# A helical minibinder against an algal ubiquitin-like protein

The target was a ubiquitin-like domain-containing protein from Selenastraceae, a family of green algae.

Target sequence: MELGETGALREQYSDVKAREVNEEEGESVELLLKLPDGQSQTRAFKMGHTVAFVKLKIEKDFGLSMEKQQLALGEGGGKQLIDILCLADYPQIKAGPGAANTVHVSLVA

Starting binder: SNLSDKEIQEIFQFYEEILKNADKYSSRELRPAFKILYGIYQEVVKEGASKEILKKFKYYMQQLNEQFKIRLREEEEKKLEKEEQ

The predicted pose of the binder on its target:
């Protein structure tokens, strides 16, 4: 194994890691959560929050296991949101007051 | 443009080391590890990497995501404990 190749990846990771750790959470954003029972609930987040963080809030507030949740943008049937990505990583999500960001919440078996 | 077999194995070794020590990383530190790997994965998909290589990239991404969720849950529990003090 060549140290140069491993060293480049380590340096890239070190640089990105330092920036990520110090990053602010970002602007406020409201999500309209369409729950599996048919109810709709609004919750506030930050654009720098991860999808997993959203799932934890849903688990705490509504008792739906994070591990069983599937989140999709829109009314449903869209691509699943990825746990480790931030809300800011999804261009369809708009920050600020009054922006409607519908997130469909379903459960796997 | 294409990653060699040796470079791919060095990438896997780097991520294997992170995963073996995952409990020493915060959720915010694991996020960029995932994003870097995802970017590399996208490149090797475009380059036509073998199914076996793609399966290993997917394995590491899945393991990073699981470790990320574990750390996130621990960090949120720790925040609640501090607020109760």
């Amino acid at each position: 194994m060549e140290l140069g190749e491993t060293g480049a990846l380590r340096e890239q990771y070190s640089d990105v890691k330092a920036r990520e750790v110090n990053e602010e959470e970002g602007e406020s954003v409201e999500l309209l959560l369409k729950l599996p029972d048919g109810q709709s609930q609004t919750r506030a987040f930050k654009m720098g929050h991860t999808v997993a963080f959203v799932k934890l809030k849903i688990e705490k507030d509504f008792g739906l296991s994070m591990e069983k949740q599937q989140l999709a943008l829109g009314e449903g049937g869209g691509k699943q949101l990825i746990d480790i990505l931030c809300l800011a990583d999804y261009p369809q999500i708009k920050a600020g007051p009054g922006a409607a960001n519908t997130v469909h919440v379903s459960l796997v078996a | 443009s294409n990653l060699s077999d040796k470079e791919i194995q060095e990438i896997f070794q780097f991520y294997e080391e992170i995963l073996k020590n995952a409990d020493k990383y915060s959720s915010r530190e694991l996020r960029p590890a995932f994003k870097i790997l995802y970017g590399i994965y996208q490149e090797v998909v475009k380059e036509g990497a073998s199914k076996e290589i793609l399966k290993k990239f997917k394995y590491y991404m899945q393991q990073l995501n699981e470790q990320f969720k574990i750390r996130l849950r621990e960090e949120e529990e720790k925040k609640l404990e501090k607020e109760e003090q």

The site comprised the target's helix around Tyr13, a loop around Ile84 and a hydrophobic patch around Ala52, bordered by acidic residues. The binder met it with three helices, and each candidate introduced swaps into the best design so far. All structures and binding effects described here were computed predictions, not laboratory measurements.

## The central contacts and the Tyr13 helix

The first candidate put leucine in place of Arg31, Ala33 and Phe68, and predicted binding was greatly reduced. No reliable pose emerged. Arg31 had formed salt bridges with target Glu20 and Asp89, Ala33 had touched target Tyr13, and Phe68 had covered target Thr50, Ala52 and Ile84. Any of these swaps could have been responsible.

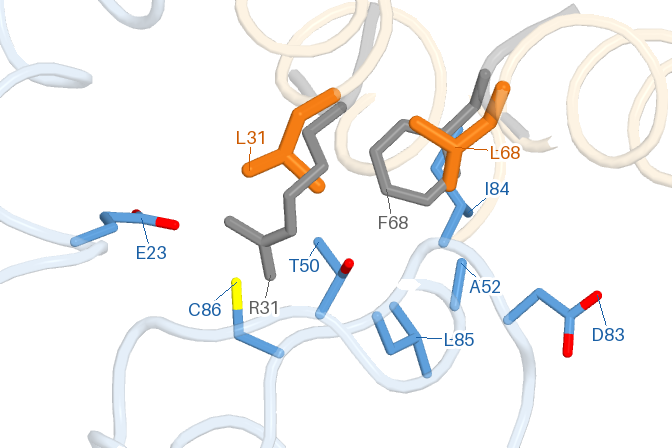
Leucine in place of Arg31 and Phe68 near target Ala52 and Ile84, with old side chains gray, new ones orange and target residues blue. Here and below, any dashes link polar atoms that lie close in one sampled model; only those that persist from model to model count as bonds in the text.

Aspartate in place of Glu10, lysine in place of Glu17 and leucine in place of Ile36 left predicted binding essentially unchanged. Glu17's salt bridge to target Arg10 disappeared, suggesting it was dispensable, while Leu36 kept target Gln12 and Tyr13 and reached Val16.

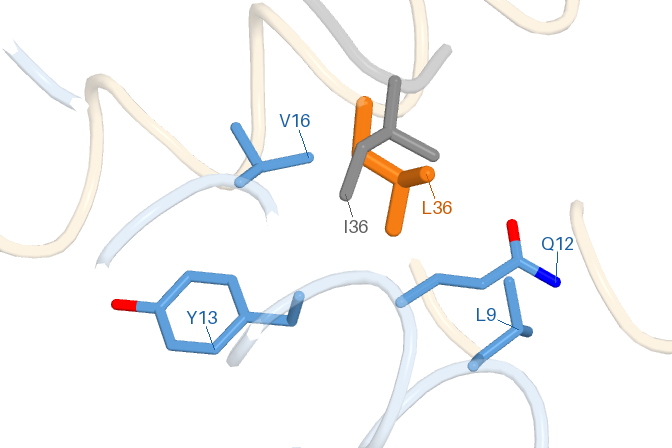
Leucine in place of Ile36, beside target Gln12, Tyr13 and Val16.

With lysine in place of Glu17, leucine in place of Arg28 and valine in place of Ile36, predicted binding was again about the same. Arg28's hydrogen bonds to the target backbone vanished, and the smaller Val36 lay against target Gln12 and Val16.

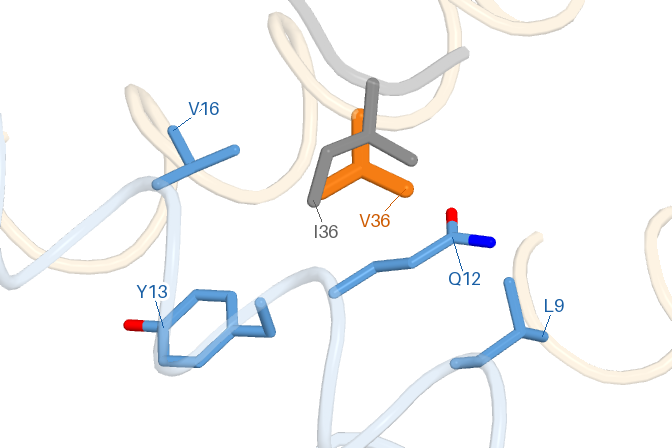
Valine in place of Ile36, beside target Gln12, Tyr13 and Val16.

Asparagine in place of Glu7 and methionine in place of Glu10 made little difference to predicted binding. The glutamates had scarcely engaged the target; both replacements touched its Gly4, without evident benefit.

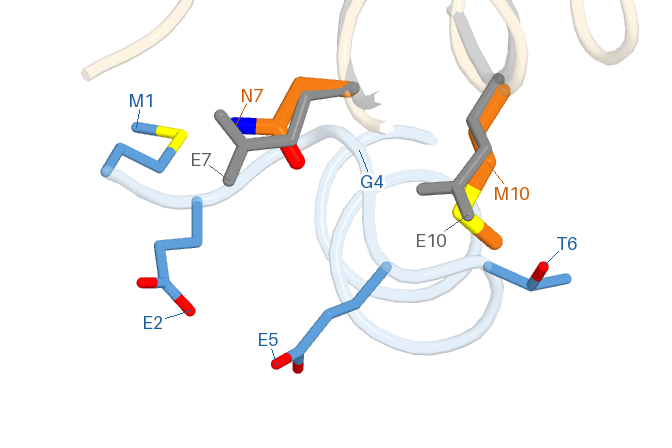
Asparagine in place of Glu7 and methionine in place of Glu10, near target Gly4 and Thr6.

## The Ala52 patch and the Ile84 loop

Leucine in place of Phe34, tyrosine in place of Phe68 and lysine in place of Arg73 were predicted to impair binding. Each kept its predecessor's partners, and Tyr68 added a hydrogen bond to target Thr50. Burying a hydroxyl or shrinking the side chain against target Ile84 may have been costly, but neither was isolated.

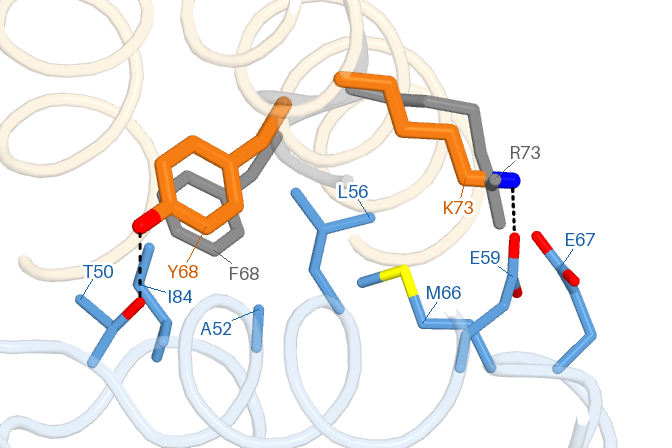
Tyrosine in place of Phe68 and lysine in place of Arg73, near target Thr50, Glu59 and Glu67.

Alanine in place of Phe14, with valine in place of both Ile36 and Lys69, left predicted binding roughly unchanged. The pose shifted, losing Phe14's contacts with the target helix and Lys69's salt bridge to target Asp83, while binder Ile18 found target Leu3. The starting design remained the best so far.

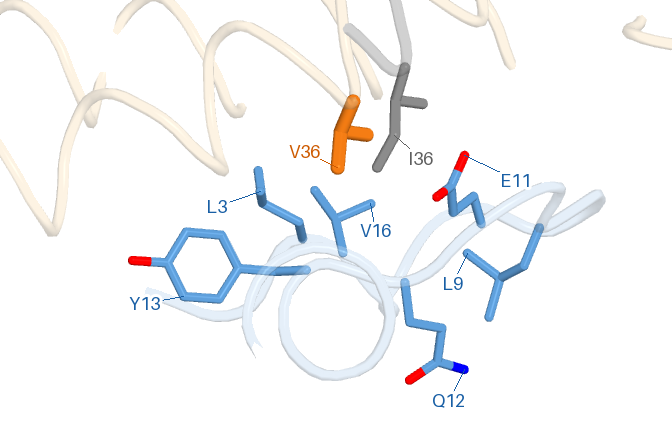
Valine in place of Ile36, near target Leu9, Gln12, Tyr13 and Val16.

Tyrosine in place of Phe34, phenylalanine in place of Leu72 and alanine in place of Glu83 improved predicted binding. Leu72 had touched target Ala52 and Phe53; the larger ring also reached Leu56 and Met66. Tyr34 extended from target Ile84 to Leu85, while position 83 made no lasting contact either way. Broader hydrophobic coverage probably helped, and all three swaps were carried forward.

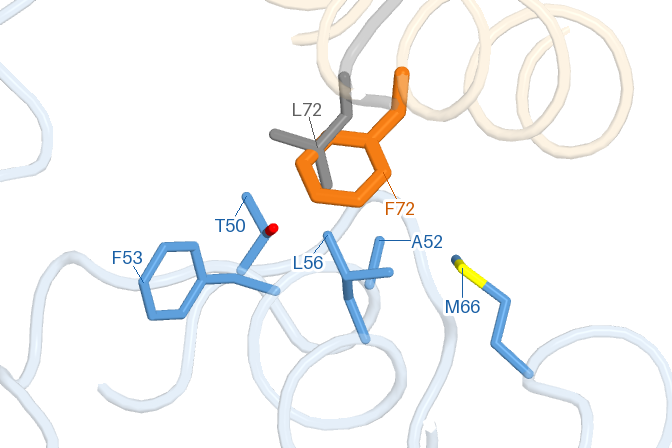
Phenylalanine in place of Leu72, among target Ala52, Phe53, Leu56 and Met66.

## The acidic borders

Leucine in place of Ile11 and Ala33, with methionine in place of Arg31, sharply reduced predicted binding. The leucines retained contact with target Leu9 and Tyr13, respectively. Met31 lay against target Glu20 but could not reproduce arginine's salt bridge, a plausible cause, although Leu33 may also have contributed.

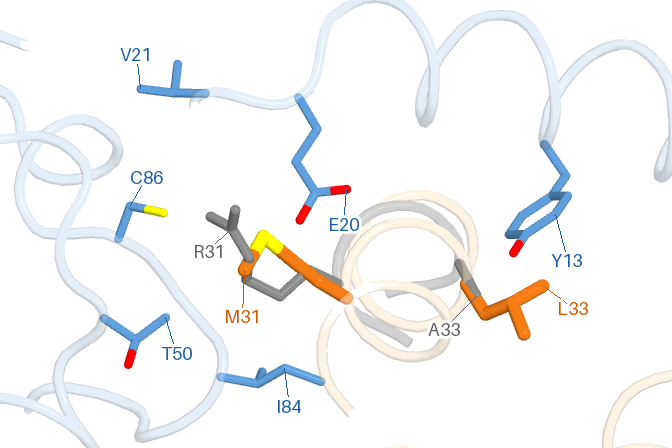
Methionine in place of Arg31 and leucine in place of Ala33, near target Tyr13, Glu20 and Ile84.

A candidate with lysine in place of Arg28 and Arg73 and isoleucine in place of Leu64 showed essentially unchanged predicted binding. Positions 28 and 64 had only grazed the target. Lys73 lost target Met66 and Glu67 but still paired with Glu59, so retaining the positive charge may have sufficed.

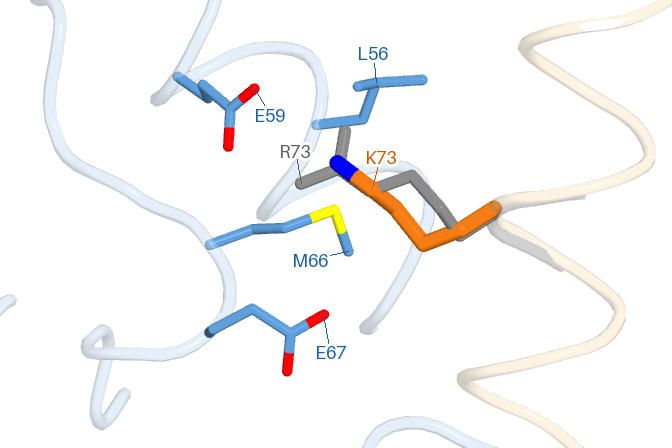
Lysine in place of Arg73, near target Glu59, Met66 and Glu67.

## Packing across the site

Aspartate in place of Pro32 was predicted to impair binding severely. Proline had nestled against target Tyr13, Val16 and Lys17; aspartate found no stable partner, and the pose shifted. A carboxylate apparently suited this surface much less than a compact nonpolar ring.

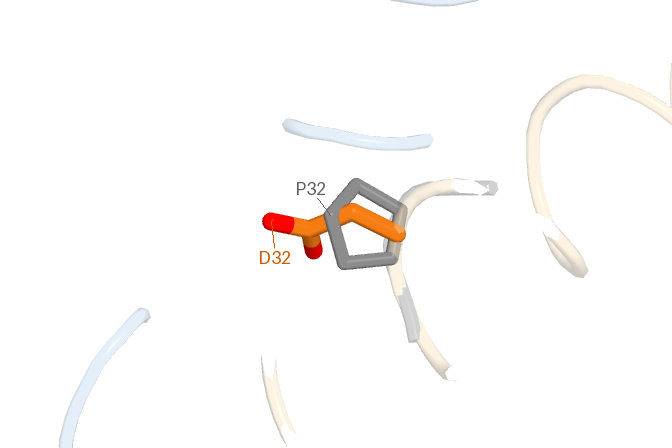
Aspartate in place of Pro32, with the old binder laid onto the new pose.

Asparagine in place of Glu10, arginine in place of Phe14 and serine in place of Ile36 reduced predicted binding. The binder shifted, and positions 10 and 14 disengaged. Ser36 kept target Gln12 but lost Tyr13 and Val16, suggesting that diminished hydrophobic packing contributed.

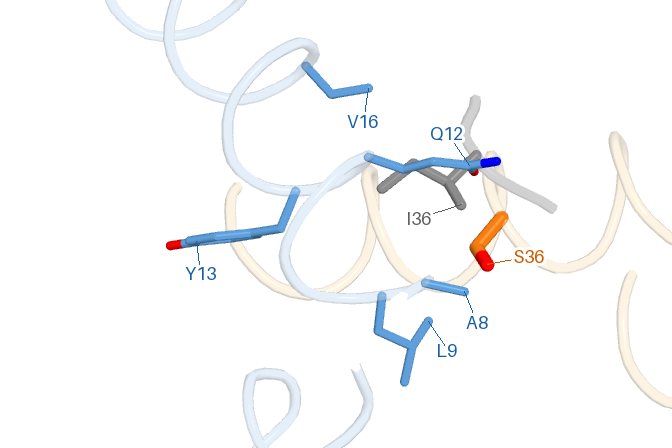
Serine in place of Ile36, near target Gln12, Tyr13 and Val16.

With methionine in place of Phe72, predicted binding was greatly reduced. Methionine touched the same target residues, Ala52, Phe53, Leu56 and Met66, so its partners did not explain the loss. A rigid, flat ring may have fitted the patch more closely than a flexible chain.

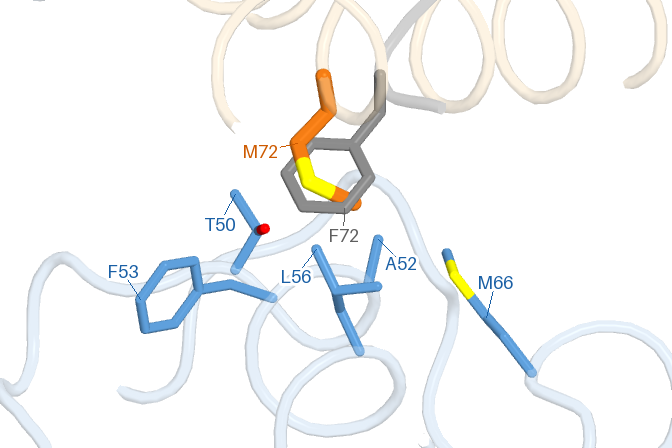
Methionine in place of Phe72, among target Ala52, Phe53, Leu56 and Met66.

Leucine in place of Ile11 left predicted binding about the same. Both isomers touched target Leu9. This pointed to Met31, Leu33 or both as the cause of the earlier loss involving Leu11.

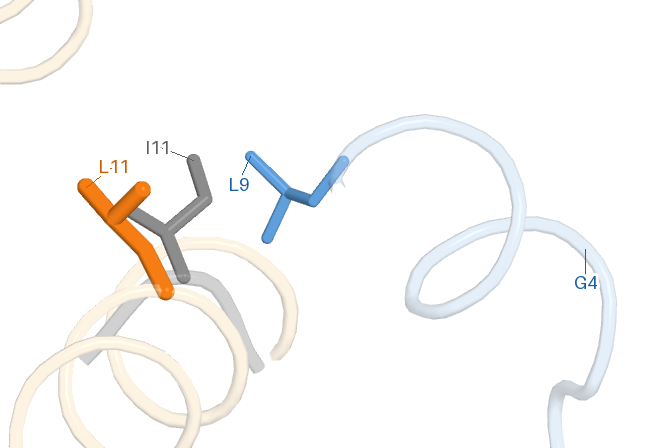
Leucine in place of Ile11, near target Gly4 and Leu9.

Asparagine in place of Glu29, lysine in place of Pro32 and histidine in place of Tyr34 were predicted to impair binding. Position 29 lost its backbone hydrogen bond to target Tyr13, Lys32 brought positive charge near target Arg19, and His34 no longer reached target Leu85. Each was a possible liability.

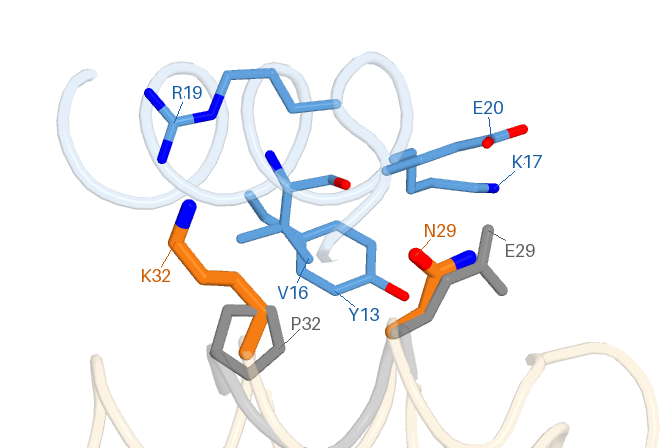
Asparagine in place of Glu29 and lysine in place of Pro32, near target Tyr13, Val16 and Arg19.

Leucine in place of Glu7, lysine in place of Glu29 and histidine in place of Ile36 strongly reduced predicted binding. In a shifted pose, Leu7 touched target Leu9, His36 lost target Gln12, and Lys29 disengaged. Glu29 had lain against target Lys17, so reversing its charge may have introduced repulsion.

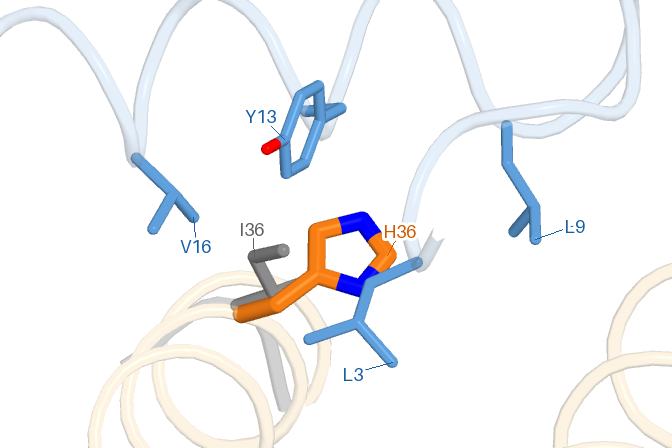
Histidine in place of Ile36 near target Tyr13 and Val16, with the old binder laid onto the new pose.

For asparagine in place of Tyr34 and leucine in place of Phe68, predicted binding was drastically reduced. The binder could not be placed reliably. Both rings had contacted target Ile84, suggesting that aromatic coverage there mattered. Leu68 had also featured in the first candidate, but never alone.

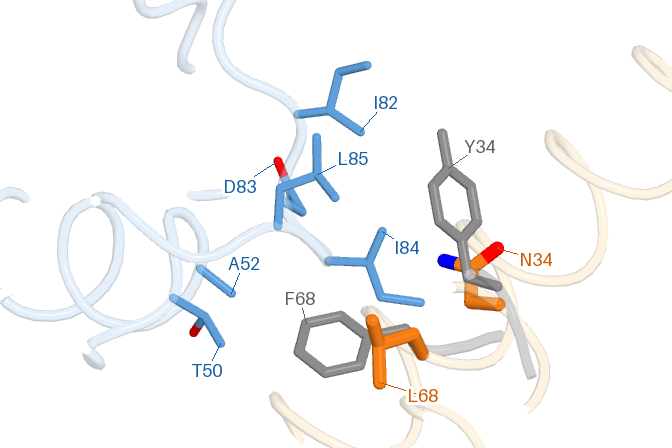
Asparagine in place of Tyr34 and leucine in place of Phe68 near target Ala52, Ile84 and Leu85, with the variant laid onto the earlier pose.

## The target's amino terminus and adjoining helix

Alanine in place of Phe14, this time alone, improved predicted binding. The ring had contacted target Leu9, Arg10 and Tyr13, whereas alanine merely brushed Leu3. Binder Ile18 now reached target Leu3, and binder Arg28 hydrogen-bonded to the backbone of target Gly48. Removing bulk may have let neighboring groups settle, and the swap was kept.

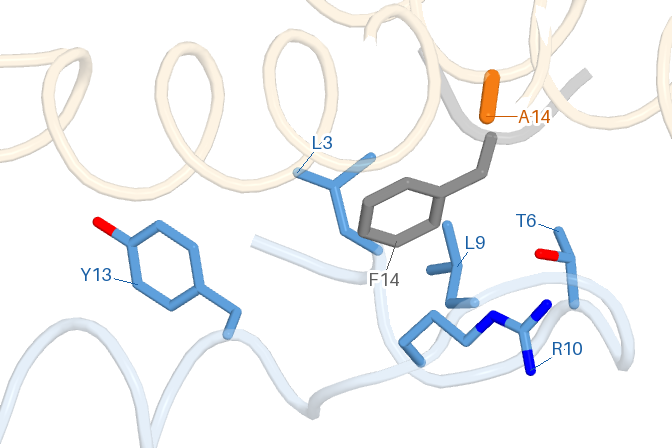
Alanine in place of Phe14, near target Leu3, Leu9, Arg10 and Tyr13.

Glutamine in place of Glu29 was predicted to impair binding greatly. The backbone hydrogen bond to target Tyr13 disappeared, as did binder Arg28's bond to target Gly48. Since glutamine is nearly the same size, the negative charge may have helped position this segment.

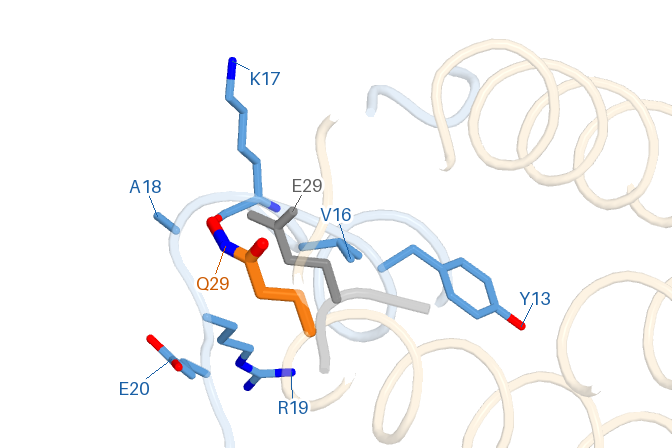
Glutamine in place of Glu29, near target Tyr13 and Lys17.

With tyrosine in place of Ala33 and valine in place of Lys69, predicted binding was improved. Ala33 had touched target Met1; tyrosine lay against target Leu9 and Tyr13, while Val69 preserved contact with target Asp83. Binder Ile36 and Ile40 also gained target Leu9 and Leu3, respectively. Fuller nonpolar packing was a plausible reason, though neither swap was isolated. Both were kept.

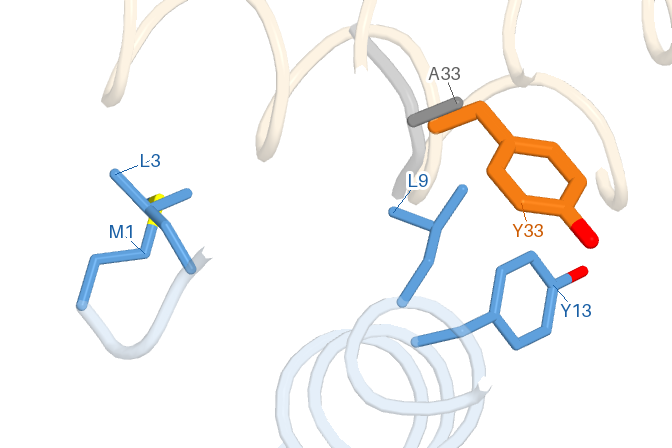
Tyrosine in place of Ala33, near target Met1, Leu3, Leu9 and Tyr13.

## The interface as a whole

The best design overall carried Ala14, Tyr33, Tyr34, Val69, Phe72 and Ala83. Its interface was confidently modelled, and its predicted binding was greatly improved over the start.

Final binder: SNLSDKEIQEIFQAYEEILKNADKYSSRELRPYYKILYGIYQEVVKEGASKEILKKFKYYMQQLNEQFVIRFREEEEKKLEKAEQ

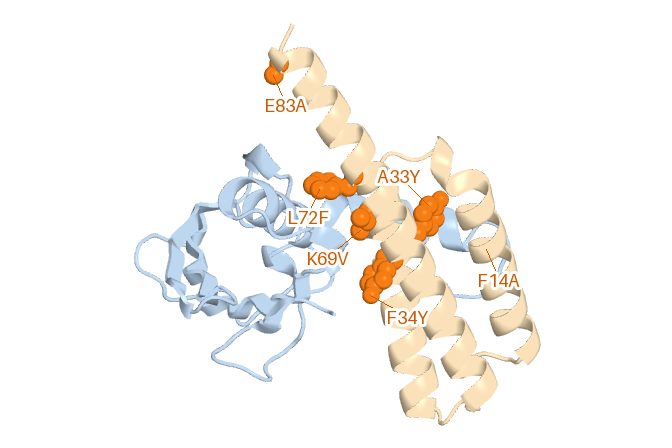
The final complex, with the target pale blue, the binder pale orange and side chains differing from the start as orange spheres.

The predictions favored aromatic coverage of the target's nonpolar surfaces. The clearest case was binder Phe72 on the Ala52 patch. Combined swaps also supported binder Phe68 and Tyr34 around target Ile84, and binder Tyr33 against target Leu9 and Tyr13. Elsewhere on the binder's second helix, they favored negative charge at 29 and proline at 32, and less certainly an aliphatic residue at 36 and arginine at 31, facing target Glu20 and Asp89. On the first helix, alanine was preferred to phenylalanine at 14, while several other contacts appeared expendable.

The clearest swaps to avoid, according to the predictions, were glutamine at 29, aspartate at 32 and methionine at 72. Candidates that removed the charge at 31 or the ring at 68 also fared poorly, though always alongside other swaps.